# Antibody replacements against an HTH containing protein from Cyanophyceae

Target: MMKTSKPQQTQATVLKQIRETLSLTQFEFAAKTGISLSTIQRAESGQREPNLSYEQWKKFTSIARQAGFDPEKLPDRLSEKVAI

Starting antibody Fv, numbered sequentially along each chain: VH: EVQLVQSGAEVKKPGSSVKVSCKASGGTISNYAINWVRQAPGQGLEWMGGILPIYGRINYAQKFQGRVTITADESTSTAYMELSSLRSEDTAVYFCARGESSSASEWDIWGQGTMVTVSS VL: QSVLTQPPSASGTPGLRVTISCSGSSSNIGLGLVNWYQHLPGTAPKLLIHSNNKRPSGVPDRFSGSKSGTSASLAISGLQSEDEADYYCAALDINSPGVVFGGGTKLTVL

In silico complex, binder last:
């Protein structure tokens, strides 16, 4: 169903929402998770789903919990934009 | 072991400001999110904002944006919350809270509360 | 008009079980961890349940939490008179952003 729309704010990807909740730059988030900066940048822009190692996944889920997210309930893709 | 000790009760006039302190005793506030929660008489708990870890970013509840300022002094292990342009509906007990971890909402260490009364 | 909806009151009989509900949305309980606080008037709130269903040290095992979809529930079994208190759910809300509380539930033990 088509809806009449007006300009809306850009939805942030799941990965960006977690990082910003922690008040971390992309560089600092890369350091804490072990995910490369370029991978974070592409995931946050929605360009590419990151391919995480087991160690990166463990660090990421720890960070997600600190931010108040439930890792078991996040969307299946970290590069997916969250519907508001 | 770690305790948060808040400043004493305040009585304020409408239009003034109040600054509440929250000092960590037996511990530190470095690397922790210190959050501020208030409760007006007969009302529920309401999050006002908090300082997130180490990099100094502050998140404010939209309701208080522009009136609340949250700061921290790591050298004295003290966080501060200042609320300006006070009105009678700002009469409340103000709490600071911290988790053992840096969790955004898992707070197991709370200050004793600071009563702020706004009356004309 | 809390973002998270709780019944304003609940009552239970000593020794029996009571549950307190917390209803939210996909932007809070759906994506976030739920915490529960017990608040006795005149004191600071106490963390009762964290991470949906985990008890901090010192919280009796008769307190339990659960989450399903966009709703959460606190259960108190073996109800005691000292359980008479206000109970609040809390979670991250990505739209605020920040922490949101339920409106609170006043539990009376009869």
């Amino acid at each position: 169903m088509m809806k009449t729309s007006k300009p809306q704010q850009t939805q942030a990807t799941v990965l960006k929402q977690i990082r910003e909740t922690l008040s971390l730059t992309q560089f600092e988030f890369a350091a804490k998770t072990g995910i490369s900066l370029s991978t974070i940048q592409r995931a946050e822009s929605g360009q590419r789903e990151p391919n995480l190692s087991y160690e990166q996944w463990k660090k990421f889920t720890s960070i997600a919990r600190q931010a108040g997210f439930d890792p078991e309930k996040l969307p299946d893709r970290l590069s997916e934009k969250v519907a508001i | 072991e770690v305790q948060l000790v808040q400043s004493g009760a305040e009585v304020k006039k409408p239009g003034s400001s109040v600054k509440v302190s929250c000092k960590a005793s037996g511990g530190t506030i470095s690397n922790y999110a210190i959050n501020w929660v208030r409760q007006a008489p007969g009302q529920g708990l309401e999050w006002m904002g908090g300082i997130l870890p180490i990099y100094g970013r502050i998140n404010y509840a939209q309701k208080f944006q522009g009136r609340v300022t949250i700061t921290a002094d790591e050298s004295t292990s003290t966080a501060y919350m200042e609320l300006s342009s006070l009105r009678s509906e700002d009469t409340a007990v103000y709490f600071c809270a911290r988790g053992e971890s840096s969790s955004a909402s898992e707070w197991d260490i709370w200050g004793q509360g600071t009563m702020v009364t706004v009356s004309s | 008009q809390s973002v998270l909806t709780q019944p304003p009151s609940a009552s239970g009989t000593p020794g029996l079980r009571v549950t307190i509900s917390c209803s939210g949305s996909s932007s809070n309980i759906g994506l976030g961890l739920v915490n529960w606080y017990q608040h006795l008037p005149g004191t600071a709130p106490k963390l009762l349940i964290h991470s949906n269903n985990k008890r901090p040290s010192g919280v009796p095992d008769r307190f339990s939490g659960s989450k399903s979809g966009t709703s959460a529930s606190l259960a108190i079994s073996g109800l005691q008179s000292e359980d008479e208190a206000d109970y609040y759910c809390a979670a991250l809300d990505i739209n605020s952003p920040g922490v949101v509380f339920g409106g609170g539930t006043k539990l009376t033990v009869l």

All structures and binding effects here are computed predictions; none is measured.

## Heavy Leu52→Phe

Q: What does heavy Leu52→Phe do in CDR-H2?

A: It is predicted to be harmless, and the starting design remains the incumbent. Leucine rests against target Leu22, while phenylalanine finds no lasting partner, suggesting that this contact is dispensable.

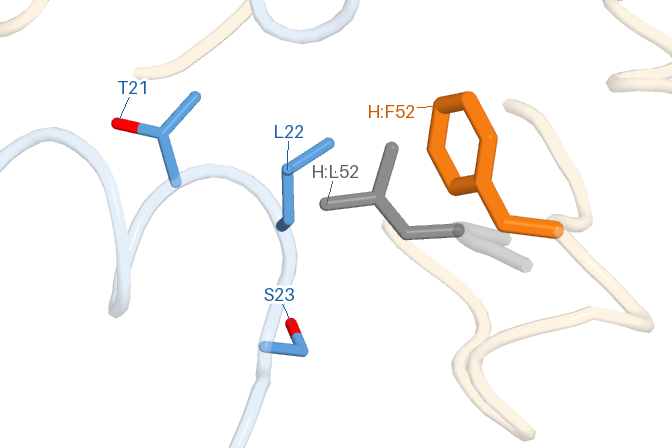
Heavy Leu52→Phe near target Leu22, with the old side chain gray, the new one orange and target residues blue. Throughout, dashed lines are the polar contacts of just the one model drawn; the text goes by what most predictions agree on, which may be fewer bonds.

## Heavy Ser102→Ala / light Leu33→Lys

Q: How does heavy Ser102→Ala / light Leu33→Lys fare?

A: It ranks far worse and is dropped. In the incumbent, heavy Ser102 (CDR-H3) only grazes target Gln66, whereas light Leu33 (CDR-L1) lies against target Arg65, Gly68, Phe69 and Asp70. Charge may suit that snug site poorly, but the mutant has no reliable pose and neither replacement is isolated.

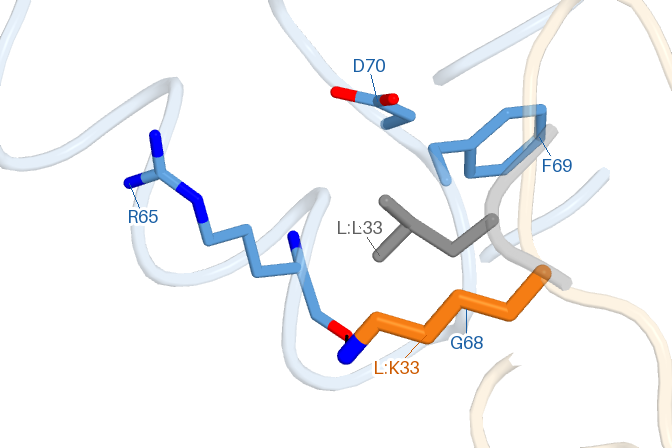
Light Leu33→Lys with target Arg65, Gly68, Phe69 and Asp70.

## Heavy Ser102→Ala / light Ile94→Lys

Q: What follows from heavy Ser102→Ala / light Ile94→Lys?

A: The pair is predicted to diminish binding greatly. Alanine skims target Gln66 as serine does. In CDR-L3, lysine gives up isoleucine's contact with target Phe69, which light Leu31 picks up. Losing a hydrophobic side chain could be costly, though alanine may share the blame.

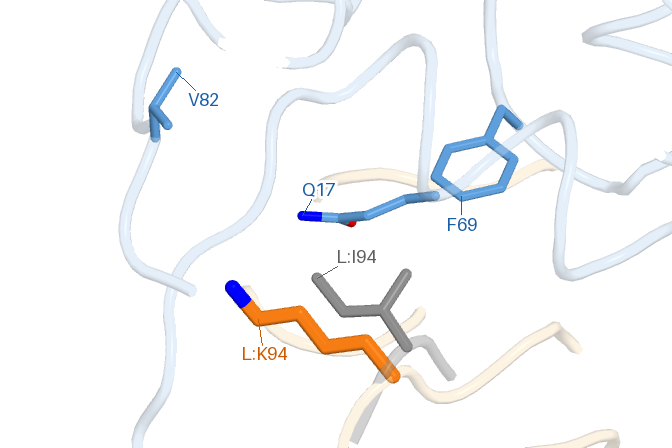
Light Ile94→Lys with target Gln17, Phe69 and Val82.

## Heavy Ser103→Val

Q: Does heavy Ser103→Val in CDR-H3 matter?

A: The mutant ranks level with the incumbent, which stays. Serine brushes target Arg65 and Gln66; valine settles against Arg65, apparently to little advantage.

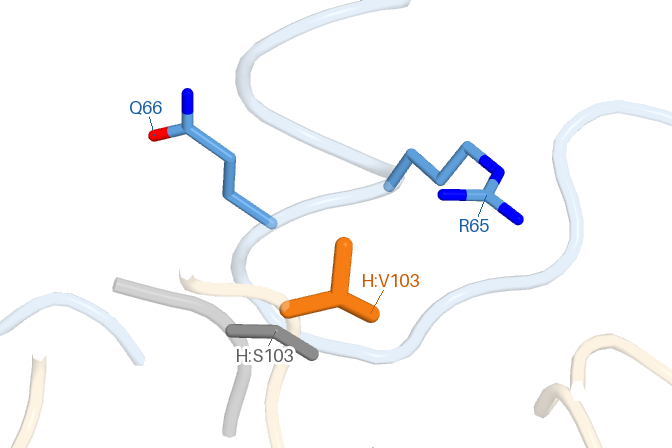
Heavy Ser103→Val with target Arg65 and Gln66.

## Heavy Arg57→Tyr / light Leu31→Pro

Q: How does heavy Arg57→Tyr / light Leu31→Pro compare?

A: It is far inferior by the score. Heavy Arg57 (CDR-H2) leans on target Ser23, and light Leu31 (CDR-L1) touches target Leu74 and shares a backbone hydrogen bond with Asp70. Tyrosine removes a charge and proline constrains the backbone; either might explain why the mutant cannot be placed with confidence.

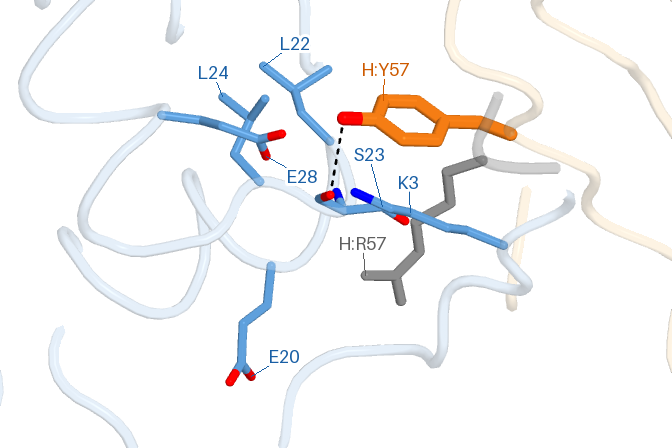
Heavy Arg57→Tyr with target Glu20, Ser23 and Glu28.

## Heavy Ser102→Leu / light Leu92→Trp

Q: What is the effect of heavy Ser102→Leu / light Leu92→Trp?

A: The pair is predicted to be neutral and is not kept. Heavy position 102 still only grazes target Gln66. In CDR-L3, tryptophan trades leucine's contacts with target Gly68 and Phe69 for packing and a hydrogen bond at Thr21, perhaps an even exchange.

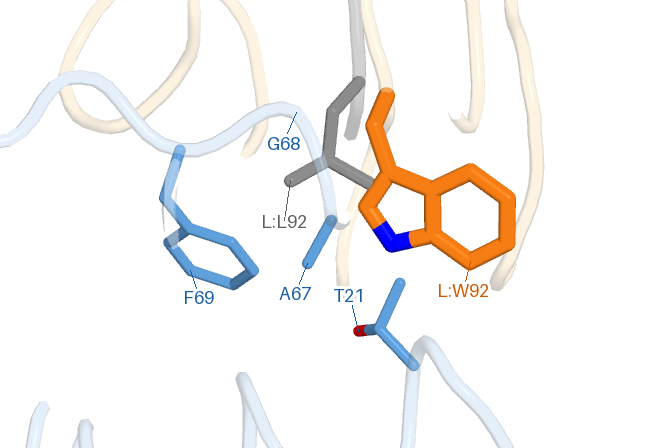
Light Leu92→Trp with target Thr21, Gly68 and Phe69.

## Light Asn52→Phe

Q: What happens with light Asn52→Phe in CDR-L2?

A: It is predicted to be very harmful. Asparagine hydrogen-bonds to target Asp70, while the mutant yields no trustworthy pose. A bulky ring with no donor group probably makes a poor neighbor for that carboxylate.

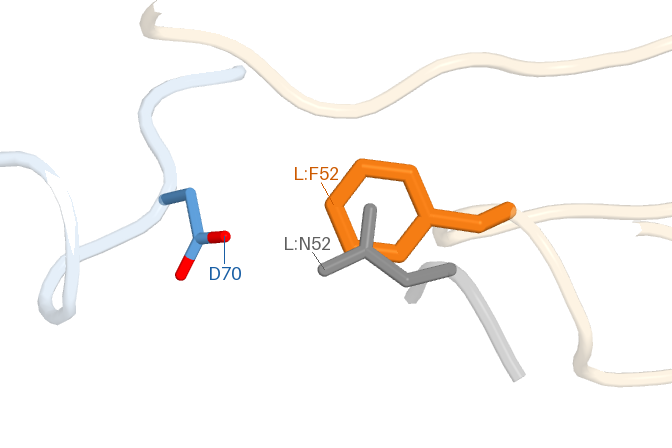
Light Asn52→Phe with target Asp70.

## Heavy Ala104→Val

Q: Where does heavy Ala104→Val in CDR-H3 rank?

A: About even with the incumbent, so alanine stays. Both residues form a backbone hydrogen bond with target Gln66. Valine also reaches Ala67, without evident benefit.

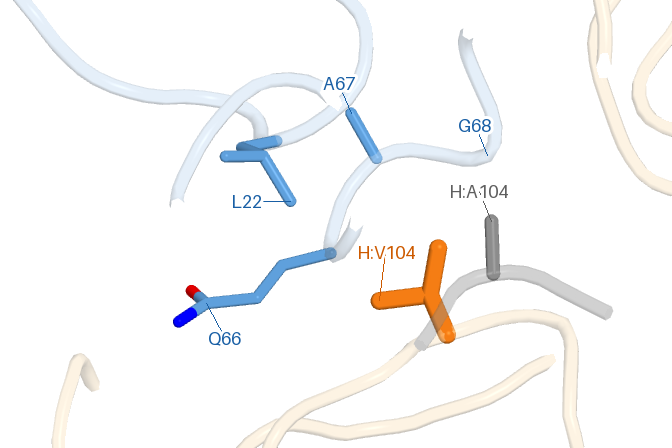
Heavy Ala104→Val with target Gln66 and Ala67.

## Heavy Leu52→Pro / light Ile94→Val

Q: How does heavy Leu52→Pro / light Ile94→Val perform?

A: Predicted binding is essentially unchanged, and the incumbent stands. Proline shifts the contact from target Leu22 to Ser23, where heavy Arg57 gains a hydrogen bond. Valine, hydrophobic like isoleucine, retains target Phe69 and adds Gln17.

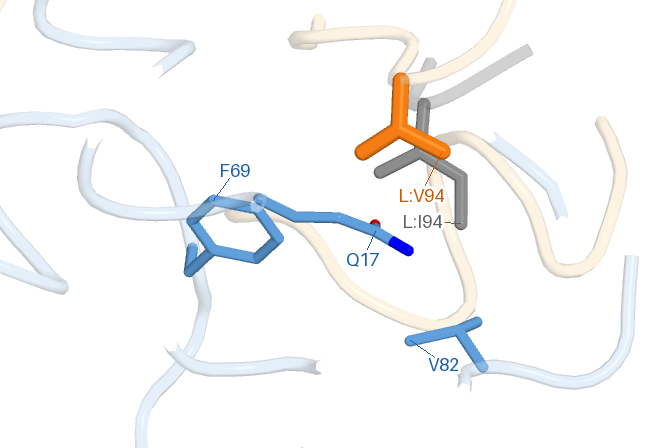
Light Ile94→Val with target Gln17, Phe69 and Val82.

## Heavy Arg57→Leu

Q: What does heavy Arg57→Leu do?

A: It ranks far worse. Arginine lies against target Ser23, and with leucine no dependable pose emerges. That modest contact hardly explains so large a drop; arginine's charge or hydrogen-bonding ability may matter here.

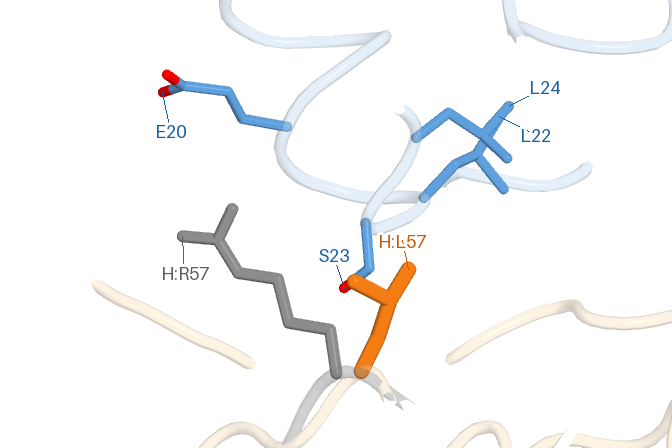
Heavy Arg57→Leu, overlaid on the incumbent's pose, with target Glu20, Leu22, Ser23 and Leu24.

## Heavy Tyr55→His

Q: Does heavy Tyr55→His in CDR-H2 change the picture?

A: It is comparable by the score and is set aside. Tyrosine packs against target Leu24 and Glu28, which the smaller histidine only skims, so tight packing seems optional here.

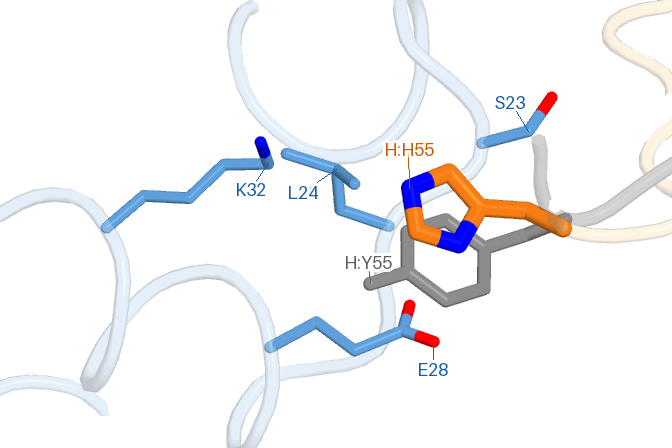
Heavy Tyr55→His with target Leu24 and Glu28.

## Heavy Ala104→Leu / light Leu33→Ser

Q: What comes of heavy Ala104→Leu / light Leu33→Ser?

A: Predicted binding is sharply diminished, and the pose becomes uncertain. Serine may be too small and polar to replace leucine against target Arg65, Gly68, Phe69 and Asp70. Alternatively, heavy Leu104 may disturb alanine's backbone bond to target Gln66.

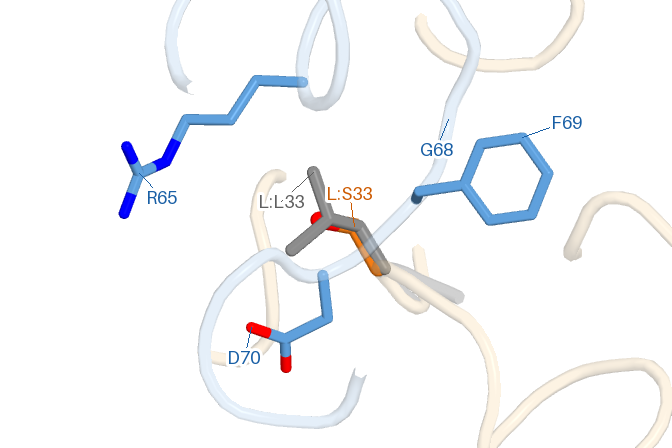
Light Leu33→Ser, overlaid on the incumbent's pose, with target Arg65, Gly68, Phe69 and Asp70.

## Light Gly32→Met

Q: How does light Gly32→Met in CDR-L1 fare?

A: It is predicted to boost binding and becomes the incumbent. Glycine scarcely reaches target Gly68, Phe69 and Asp70, whereas methionine packs against Phe69. Light Leu31 also gains Phe69, while light Leu92 loses it and Gly68. A flexible hydrophobic side chain plausibly covers the aromatic ring better.

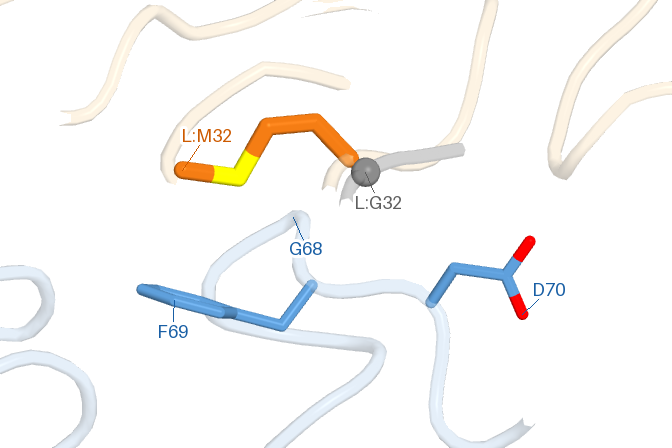
Light Gly32→Met with target Gly68, Phe69 and Asp70.

## Heavy Ser102→Leu / light Ile94→Leu

Q: What does heavy Ser102→Leu / light Ile94→Leu bring?

A: The mutant is superior by the score, and both replacements carry forward. In the Met32 incumbent, heavy Ser102 hydrogen-bonds to target Gln66; leucine holds no steady contact. Light position 94 goes from touching target Gln17, Val82 and Ile84 to Ile84 alone. Heavy Tyr55 gains target Lys32, and light Leu31 loses Phe69. These changes, mostly losses, do not explain the gain.

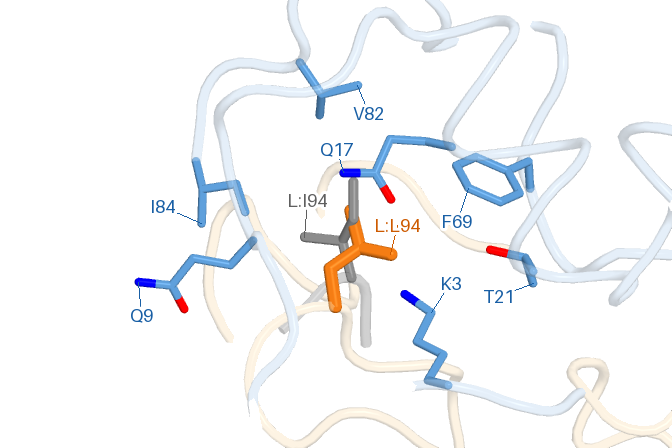
Light Ile94→Leu with target Gln17, Phe69, Val82 and Ile84.

## Heavy Ser101→Gly / heavy Ala104→Val

Q: How does heavy Ser101→Gly / heavy Ala104→Val in CDR-H3 compare?

A: It ranks better and takes over as incumbent. Position 101 grazes target Gln66 either way. Alanine by now only brushes Gln66 and Ala67, while valine restores the backbone bond to Gln66 and packs against Ala67. Valine alone is neutral in the starting design, so glycine's flexibility or the intervening replacements may contribute.

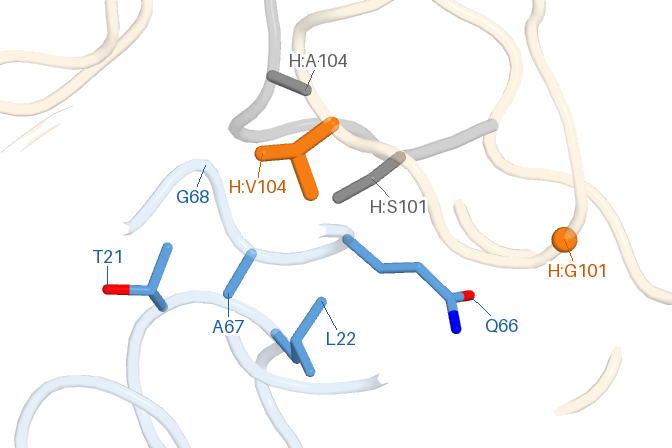
Heavy Ser101→Gly / heavy Ala104→Val with target Gln66, Ala67 and Gly68.

## Heavy Tyr55→Arg / heavy Asn59→Gln

Q: What results from heavy Tyr55→Arg / heavy Asn59→Gln in CDR-H2?

A: The pair is predicted to be harmful and is discarded. Arg55 exchanges tyrosine's packing on target Leu24 and Glu28 for a Glu28 salt bridge and a bond to Ser23's backbone. Heavy Arg57 loses those same two interactions, though it gains another Ser23 bond, suggesting that the arginines compete. Glutamine forfeits asparagine's hydrogen bond to Ser23, and light Leu92 loses target Thr21.

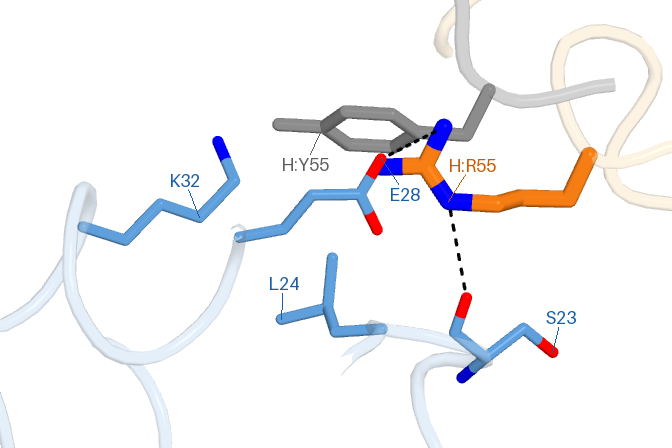
Heavy Tyr55→Arg with target Ser23, Leu24 and Glu28.

## Light Leu33→Lys / light Leu94→Ile

Q: Where does light Leu33→Lys / light Leu94→Ile land?

A: It is far inferior by the score, leaving the incumbent in place. Lysine keeps leucine's contacts, adding packing on target Gly68 and a hydrogen bond to Arg65's backbone. Isoleucine retains target Ile84 and adds Gln17, while light Leu92 loses Thr21. The contacts alone do not explain the fall; burying a positive charge near Arg65 may be costly, although isoleucine could also contribute.

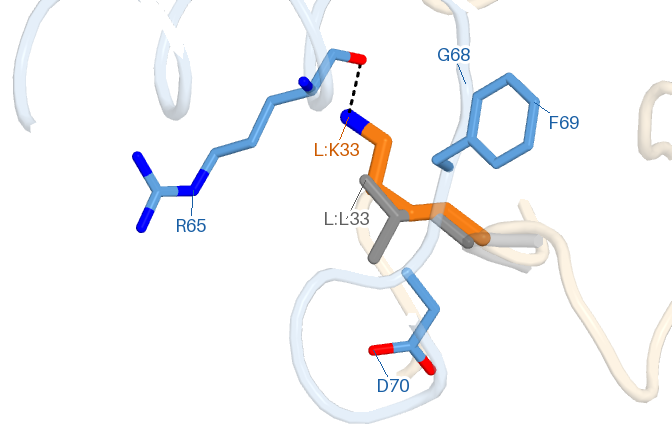
Light Leu33→Lys with target Arg65, Gly68, Phe69 and Asp70.

## The resulting design

The best design carries heavy Ser101→Gly / heavy Ser102→Leu / heavy Ala104→Val / light Gly32→Met / light Ile94→Leu. It ranks far better than the start, with a confidently predicted interface.

Final sequence: VH: EVQLVQSGAEVKKPGSSVKVSCKASGGTISNYAINWVRQAPGQGLEWMGGILPIYGRINYAQKFQGRVTITADESTSTAYMELSSLRSEDTAVYFCARGEGLSVSEWDIWGQGTMVTVSS VL: QSVLTQPPSASGTPGLRVTISCSGSSSNIGLMLVNWYQHLPGTAPKLLIHSNNKRPSGVPDRFSGSKSGTSASLAISGLQSEDEADYYCAALDLNSPGVVFGGGTKLTVL

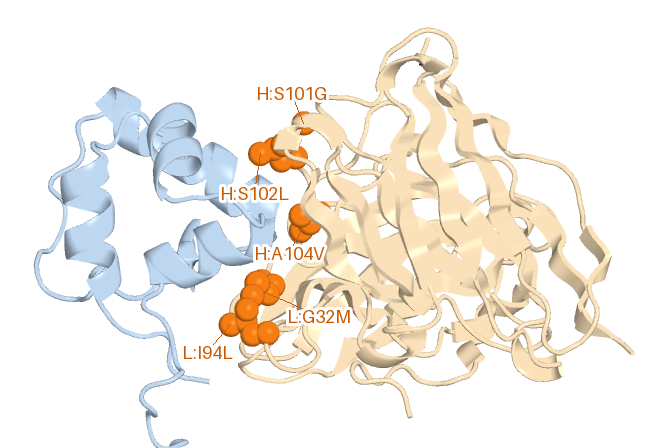
The final complex, with the target pale blue, the binder pale orange and side chains differing from the start as orange spheres.

## What this target wants

The predictions favor a close fit along target Arg65 to Asp70. Hydrophobic light Met32 and Leu33 cover target Phe69, while light Leu31, light Leu33 and heavy Val104 form backbone bonds to target Asp70, Gly68 and Gln66, respectively. Asp70 also takes polar partners: light Asn52 and a salt bridge from light framework Lys67.

On the flanks, the models favor heavy Arg57, finally paired with target Ser23 and Glu28, heavy Asn59 bonding to Ser23, and an aliphatic residue at light 94 near target Ile84. Heavy 52 and 103 appear more tolerant.

The clearest things to avoid are hydrophobic replacements of light Asn52 or heavy Arg57. Lysine or serine at light 33, lysine at light 94, proline at light 31 and arginine at heavy 55 are also suspect, though each ranks worse only as part of a pair.